# Reshaping a minibinder against a GreA/GreB C-terminal domain protein

The starting design is a helical minibinder of 67 residues, modelled against a Eubacteriales protein that contains a transcription elongation factor GreA/GreB C-terminal domain.

Target sequence: MSGHVLLQQHLSWLEQDLLEVSEKFFGKNQLEKSAYEEKMRAYSEQVKKHRHQLDDLSNLPVVLIQSTVTVESIEDGERMDFKIVSPSDDVALGDLEAASYLSPIGKALLLKAKNEPVEVETPQGIIQYKILKIKYS

Starting design: MGFEAAFRFARENRGRFDDEEVVREFFELVFELSDPIVIRQLRRRGLEGELDEFAEIALEVARRRFQ

Here is the predicted structure of the unmutated complex.
Amino acid sequence: MSGHVLLQQHLSWLEQDLLEVSEKFFGKNQLEKSAYEEKMRAYSEQVKKHRHQLDDLSNLPVVLIQSTVTVESIEDGERMDFKIVSPSDDVALGDLEAASYLSPIGKALLLKAKNEPVEVETPQGIIQYKILKIKYS
Amino acid sequence: MGFEAAFRFARENRGRFDDEEVVREFFELVFELSDPIVIRQLRRRGLEGELDEFAEIALEVARRRFQ
Repeated sequence: MSGHVLLQQHLSWLEQDLLEVSEKFFGKNQLEKSAYEEKMRAYSEQVKKHRHQLDDLSNLPVVLIQSTVTVESIEDGERMDFKIVSPSDDVALGDLEAASYLSPIGKALLLKAKNEPVEVETPQGIIQYKILKIKYS
Repeated sequence: MGFEAAFRFARENRGRFDDEEVVREFFELVFELSDPIVIRQLRRRGLEGELDEFAEIALEVARRRFQ
């Protein structure tokens, strides 16, 4: 798949996802709804800036929604692989293979590059990760 | 919010679909608990049953809000 086709499909999917998430989770809270929508449109603008770097789906330059990311904990070297997904699909809370883009790790990873240190605040404390691999599947 | 407080909140507010503050807090917890790192922490502490119960309650909230 060419990077131009990927970008077009991704942006089209994102507009539909934005409408669904905005209504499902933020529908009656206009301040939070507007903040969410602003962040997602800013994300879309950043993705467009990478359009010439999206031809290698096995090695993306930055984390995108729907990409699969390998991360490693800086403190103990533990690794996880998961896909960044829409929270609209996310009521299956036991899934170790997915992170919504509104989850702590999902928010922290979006648009980050490989080897960029990422700090994630969890209920049990702050964990630092680095990104080892980013691919679009 | 810590894990115990999140699960207690869900049980104490089960069925309260008409309170916007309650629904908003449910969705914030859904976002926090939709994280494989957090899920792994919960599983290591043996809290899978509590997570399953929370997921069931959160699904009830989502279904009632979107009908």

The binder's second helix lays F27 and F31 against the target's F25. A short turn at binder D35 meets target S103 to I105 and leads into the third helix, where P36 sits among hydrophobic side chains and R40 and R44 pair with target E78. The fourth helix rests on target L93.

All structures and outcomes here are computed rather than measured, with each substitution judged by how a structure prediction rates the interface. Each variant is built on, and compared with, the working design, the best one so far.

## 1. F3L

Binder F3, in the first helix, lies against the target's P123 and Q124. With leucine there, the variant is predicted to bind better and becomes the working design. L3 keeps only the P123 contact, and binder R65 no longer sits near the like charge of target K28. Easing that repulsion may help, though the link to position 3 is unclear.

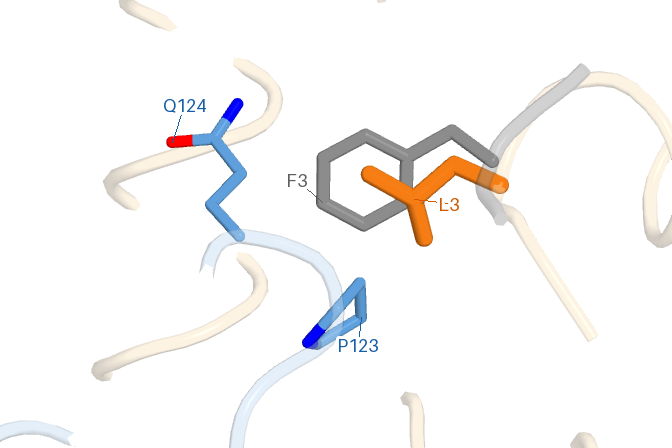
F3L beside target P123 and Q124, with the old side chain in gray, the new one in orange and target residues in blue. The close-ups each come from a single predicted structure, whose polar contacts are dashed; the description keeps to bonds found in a majority of the models.

## 2. E32T

The binder's E32, in the second helix, only grazes target P104 and P123. Threonine leaves predicted binding about the same and is not kept. T32 settles against both prolines and binder R45 gains a hydrogen bond to target Q124, but binder S34 loses its backbone bond to target S100 and binder F31 leaves target F26. Gains and losses may cancel.

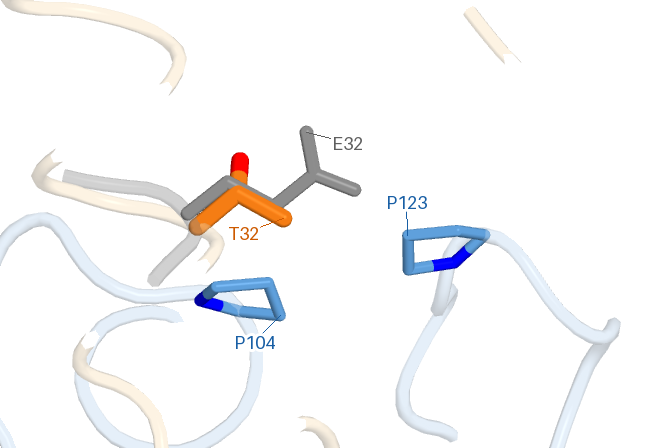
E32T with target P104 and P123.

## 3. I39R

Binder I39, in the third helix, rests on the target's loop at G94 and L96. The arginine variant is predicted to bind worse and is dropped. R39 hydrogen-bonds to the backbone of target A92, D95 and A98 and touches L93, while binder P36 loses target M80 and L96. The new polar bonds probably do not repay the disturbed hydrophobic packing.

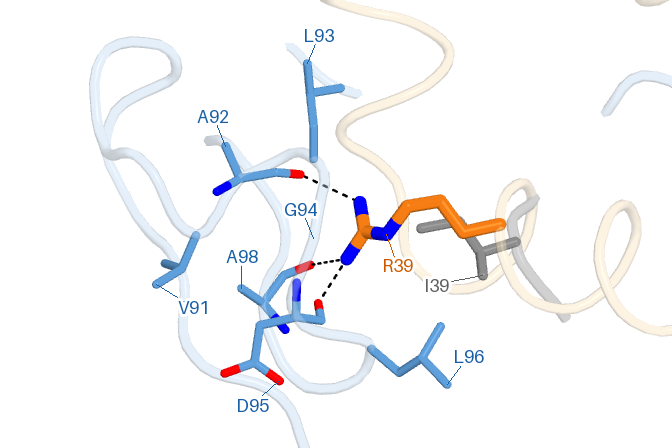
I39R and the target stretch from V91 to A98.

## 4. R40E

Binder R40 forms a salt bridge with target E78 and leans on M80. Reversing its charge gives a variant predicted to bind far worse, so arginine stays. The model cannot place this binder reliably. Glutamate would face another acid at E78, plausibly turning attraction into repulsion.

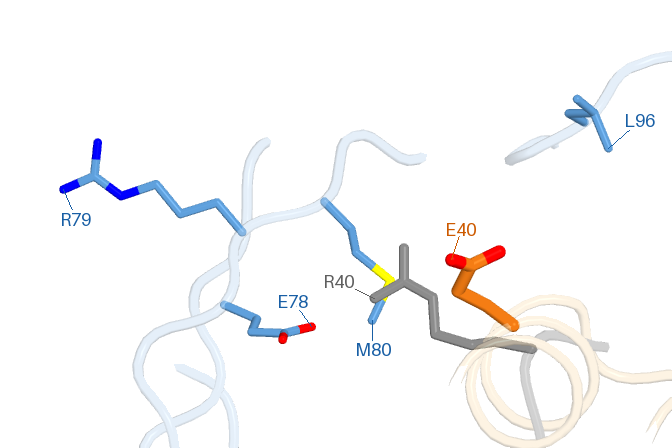
R40E near target E78, R79, M80 and L96.

## 5. F27M

In the second helix, binder F27 meets the target's F25. Predicted binding is worse with methionine, which is set aside. M27 still reaches F25, but binder F66 loses that ring, and binder E20 and A55 lose their packing against target K28 and L93. A rigid aromatic ring may organize this patch better than a flexible chain does.

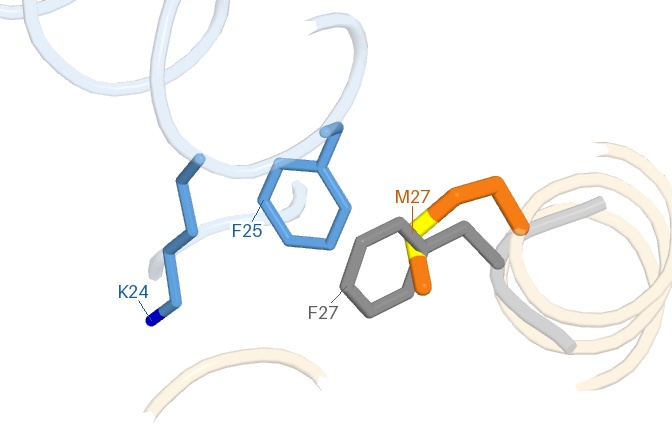
F27M with target K24 and F25.

## 6. S34Y

Binder S34 ends the second helix, its backbone hydrogen-bonded to that of target S100. Tyrosine here is predicted to bind worse and is not carried forward. Y34 reaches target L93, and although some contacts form elsewhere, binder F31 loses target F26, P36 loses M80, and Q41 loses its hydrogen bond to T122. The bulky ring seems to shift how the binder sits.

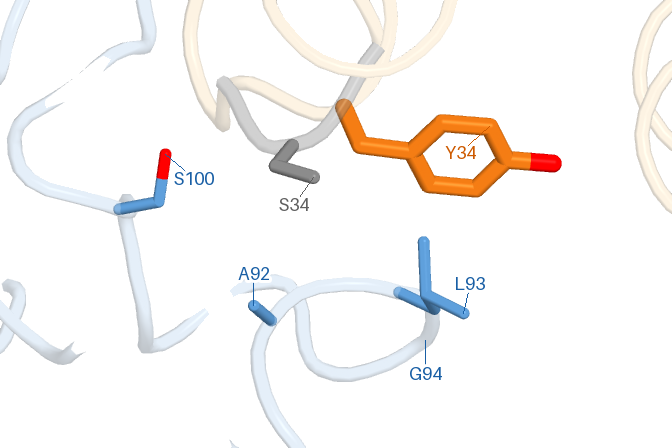
S34Y among target A92, L93, G94 and S100.

## 7. L3I

The working design's L3 touches target P123. Swapping it for isoleucine makes no appreciable difference to predicted binding, and leucine remains. I3 has no consistent partner on the target, and binder P36 loses target M80. Direct contact from position 3 therefore appears to contribute little.

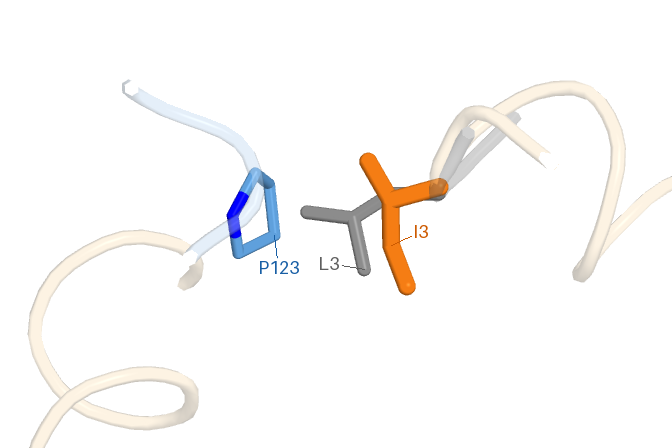
L3I next to target P123.

## 8. D35Q

Binder D35, in the turn between the second and third helices, nestles against target S103, P104 and I105 and hydrogen-bonds to the I105 backbone. The glutamine variant is predicted to bind far worse and is discarded. No dependable binding arrangement emerges. A short carboxylate is well suited to accepting a bond from a backbone NH at the start of a helix, as at I105, and a longer, neutral side chain probably cannot match it.

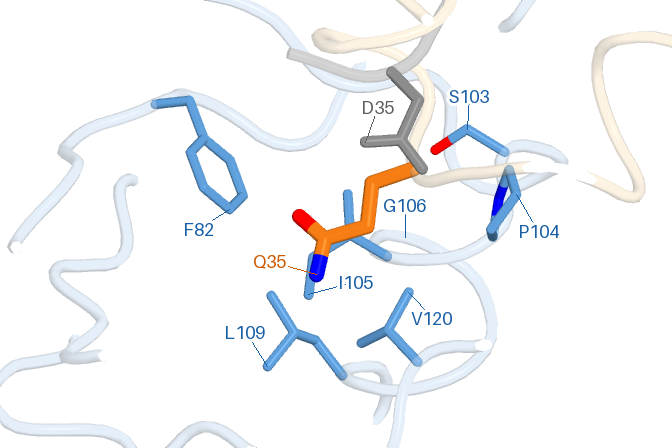
D35Q laid onto the earlier design's pose, with target residues including S103, P104, I105 and G106.

## 9. P36L

Binder P36 opens the third helix, surrounded by target M80, F82, L96, A98, A99 and I105. With leucine, predicted binding is far worse, so proline stays. The binder's position becomes too uncertain to read contacts from. Leucine is also hydrophobic, so the likely problem is shape: proline fits a compact hollow and stiffens the turn beside D35.

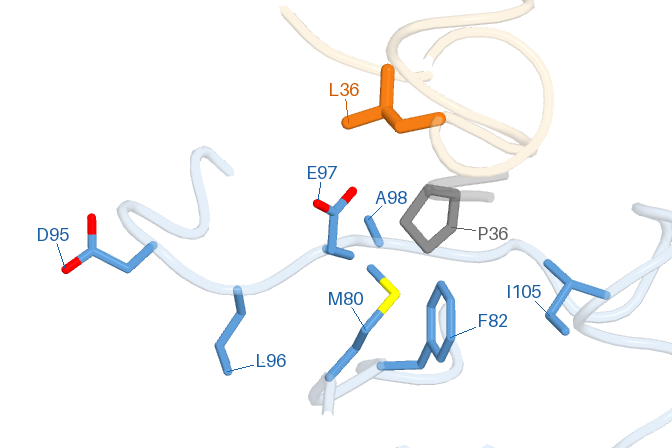
P36L among target residues including M80, F82, L96, A98 and I105.

## 10. E32W

Binder E32, with its faint contact to target P104 and P123, now becomes tryptophan. The variant is predicted to bind about as well as the working design and is not adopted. W32 lies against both prolines, while binder F66 loses target F25. Since threonine is also neutral, extra packing here appears to add little, whatever the side chain's size.

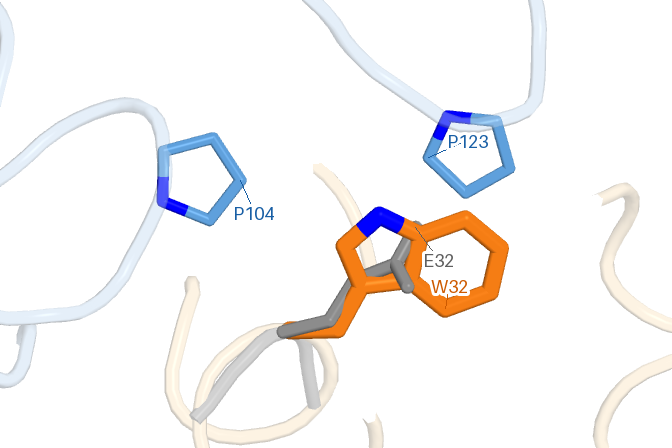
E32W with target P104 and P123.

## 11. L29G

Binder L29, in the second helix, makes no lasting contact with the target. The glycine variant is predicted to bind better and becomes the working design, alongside F3L. G29 does not engage the target either, and binder P36 loses target I105. The contacts do not explain the gain, and since glycine usually destabilizes helices, it offers no general rule.

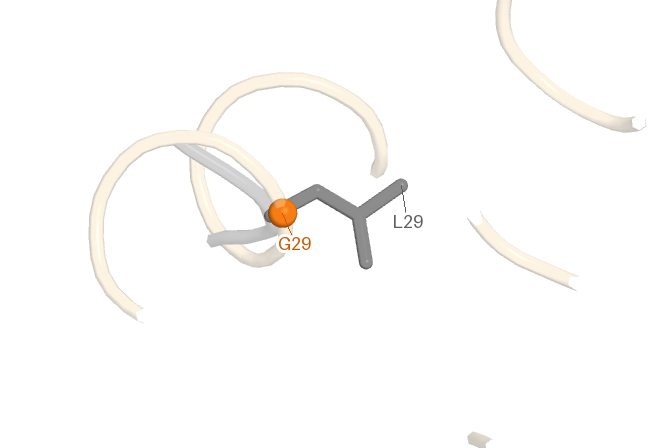
L29G, with no target residue close enough to be drawn.

## 12. E28R

Binder E28 sits close to the target's E32, acid beside acid. Arginine leaves predicted binding essentially unchanged, so E28 is retained. R28 does form a salt bridge with target E32, and binder P36 regains target I105. Binder R24 already pairs with that glutamate, which may be why a second partner adds little.

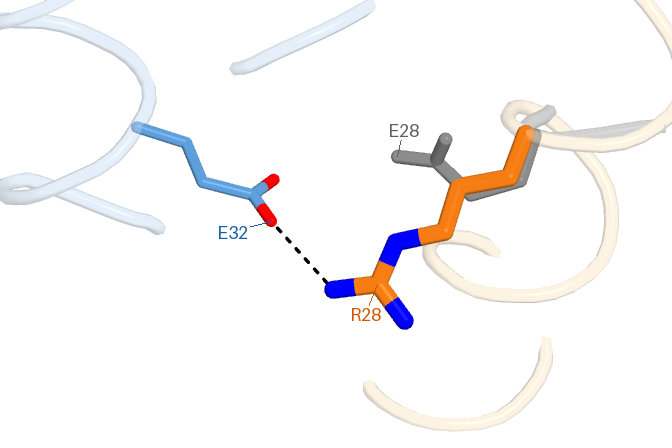
E28R facing target E32.

## 13. I39R

Binder I39, still against target G94 and L96, is again replaced by arginine, now with G29 present. This time the variant is predicted to bind far worse, and isoleucine stays. R39 bonds to the backbone of target A92 and A98 and touches L93, while binder R43 loses its hydrogen bond to the G94 backbone. In both backgrounds arginine gives up the G94 and L96 contacts, suggesting that this loop suits a compact hydrophobic partner.

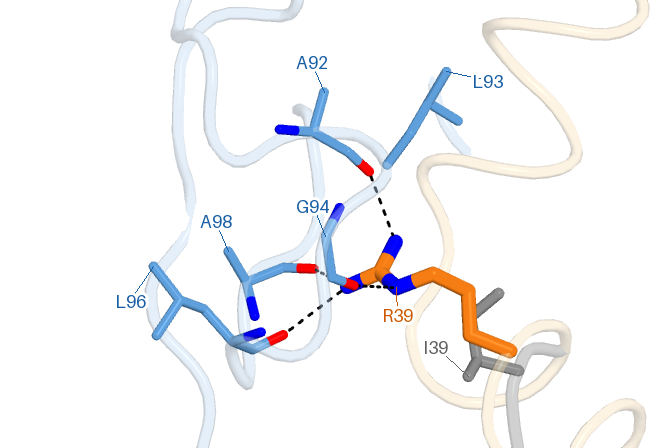
I39R with target A92, L93, G94, L96 and A98.

## 14. F31I

Binder F31 lies against target F25, F26 and L102. Predicted binding is far worse with isoleucine, and the substitution is dropped. I31 keeps F25 and L102 but misses F26, and a new hydrogen bond from binder S34 to target S100 does not compensate. The smaller, branched side chain probably underfills this aromatic patch.

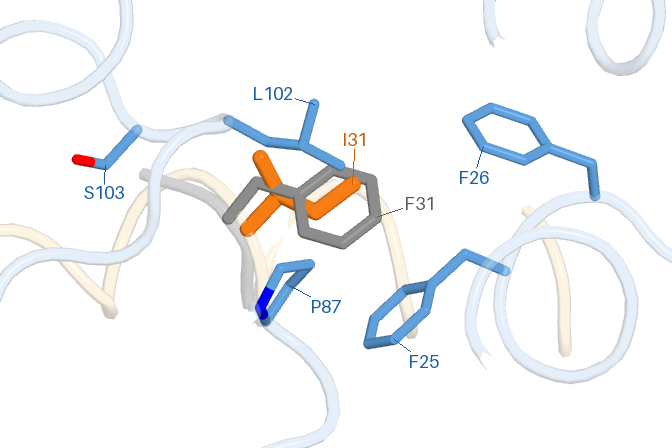
F31I among target F25, F26, P87, L102 and S103.

## 15. D35A

Binder D35, which contacts target S103 to I105 and bonds to the I105 backbone, is trimmed to alanine. This variant is predicted to bind far worse and is left behind. As with glutamine, the model finds no convincing placement. Alanine cannot be too bulky, so the two results together point to a need for aspartate's particular charge and hydrogen-bonding geometry.

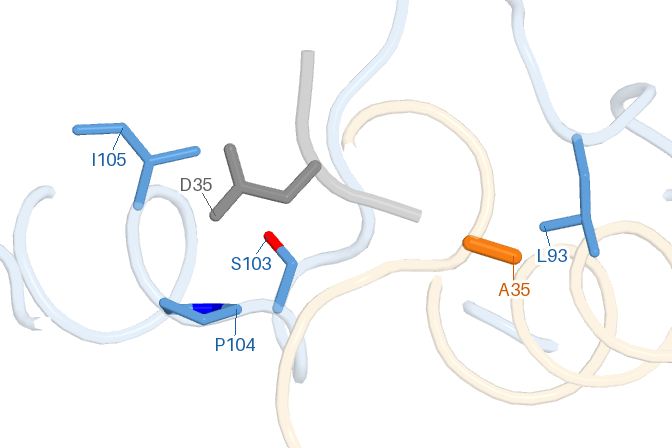
D35A laid onto the earlier design's pose, with target L93, S103, P104 and I105.

## 16. A55L

In the fourth helix, binder A55 sits against target L93. Enlarging it to leucine yields a variant predicted to bind far worse, so alanine remains. L55 merely brushes target G94, binder F54 loses L93, and binder S34 and R43 lose their bonds to the target backbone at S100 and G94. The added bulk likely pushes the binder off this loop.

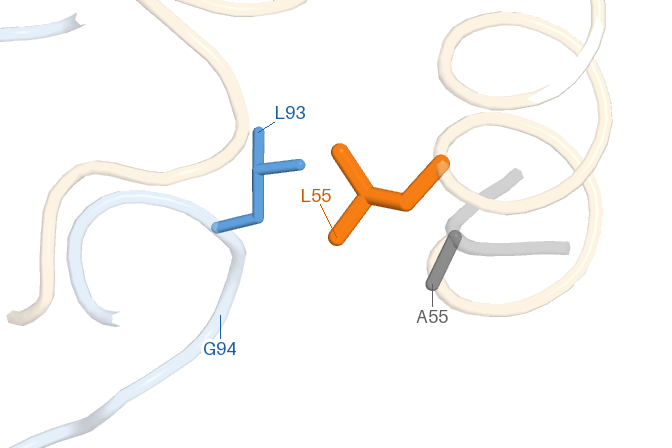
A55L beside target L93 and G94.

## 17. F31N

Binder F31, spanning target F25, F26 and L102, is changed to asparagine. The result is predicted to bind far worse and is not kept. N31 retains only L102, though binder S34 gains a backbone hydrogen bond to target S103. A small polar amide seems a poor match for the two phenylalanines it leaves behind.

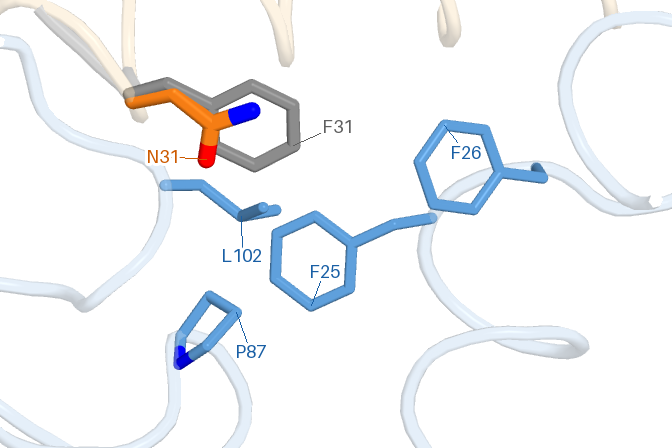
F31N with target F25, F26, P87 and L102.

## 18. F31L

Leucine now replaces binder F31 against target F25, F26 and L102. Predicted binding is again far worse, and phenylalanine stays. L31 touches target F25, P87 and L102 but not F26, and binder F54 loses target L93. Hydrophobicity alone is apparently insufficient. The ring's overall size and flat shape probably matter more than F26 itself, since E32T loses that contact without a predicted penalty.

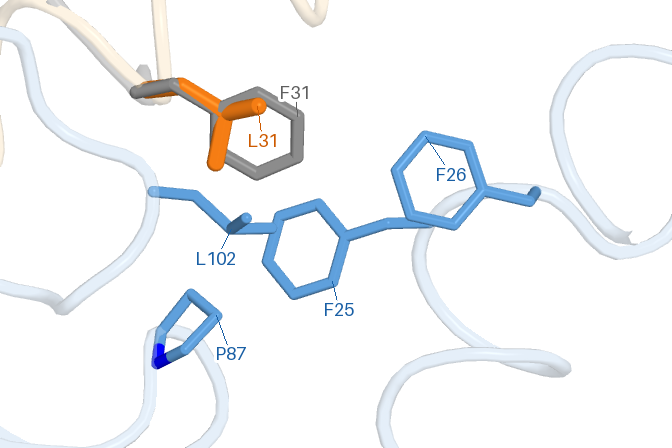
F31L with target F25, F26, P87 and L102.

## What this target wants from a binder

The best design carries F3L and L29G. It is predicted to bind better than the starting design, with a confidently modelled interface.

Final design: MGLEAAFRFARENRGRFDDEEVVREFFEGVFELSDPIVIRQLRRRGLEGELDEFAEIALEVARRRFQ

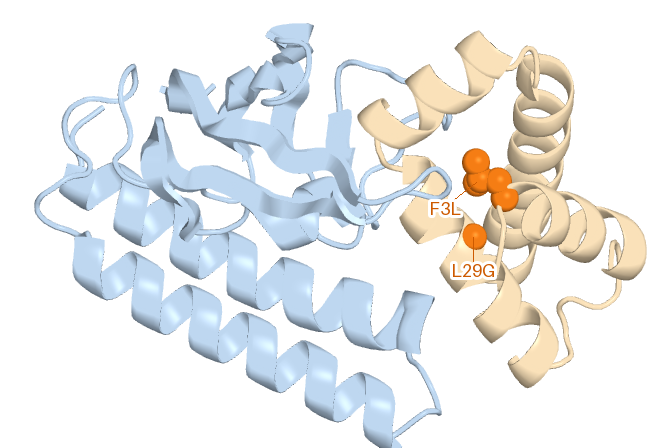
The whole final complex, with the target in pale blue, the binder in pale orange and the side chains that differ from the start as orange spheres.

The predictions favor an interface anchored on the binder's turn and third helix: aspartate at 35 to bond to the target's I105 backbone, proline at 36 in the hollow by M80, F82 and L96, and a positive charge at 40 facing E78. They also favor phenylalanine at binder 31 against target F25, F26 and L102, supported by another at 27.

Along the target's L93 to L96 loop, the modelled preference is for compact side chains, with isoleucine at binder 39, serine at 34 and alanine at 55. Bulk at 34 or 55, arginine at 39, an acid at 40 and non-aromatic replacements at 27 or 31 are the things to avoid.

Binder positions 28 and 32 tolerate the changes tried, but a new salt bridge or extra packing there brings no predicted gain. The two favored substitutions, leucine at 3 and glycine at 29, shrink side chains outside the main contacts, and their benefit may be particular to this scaffold.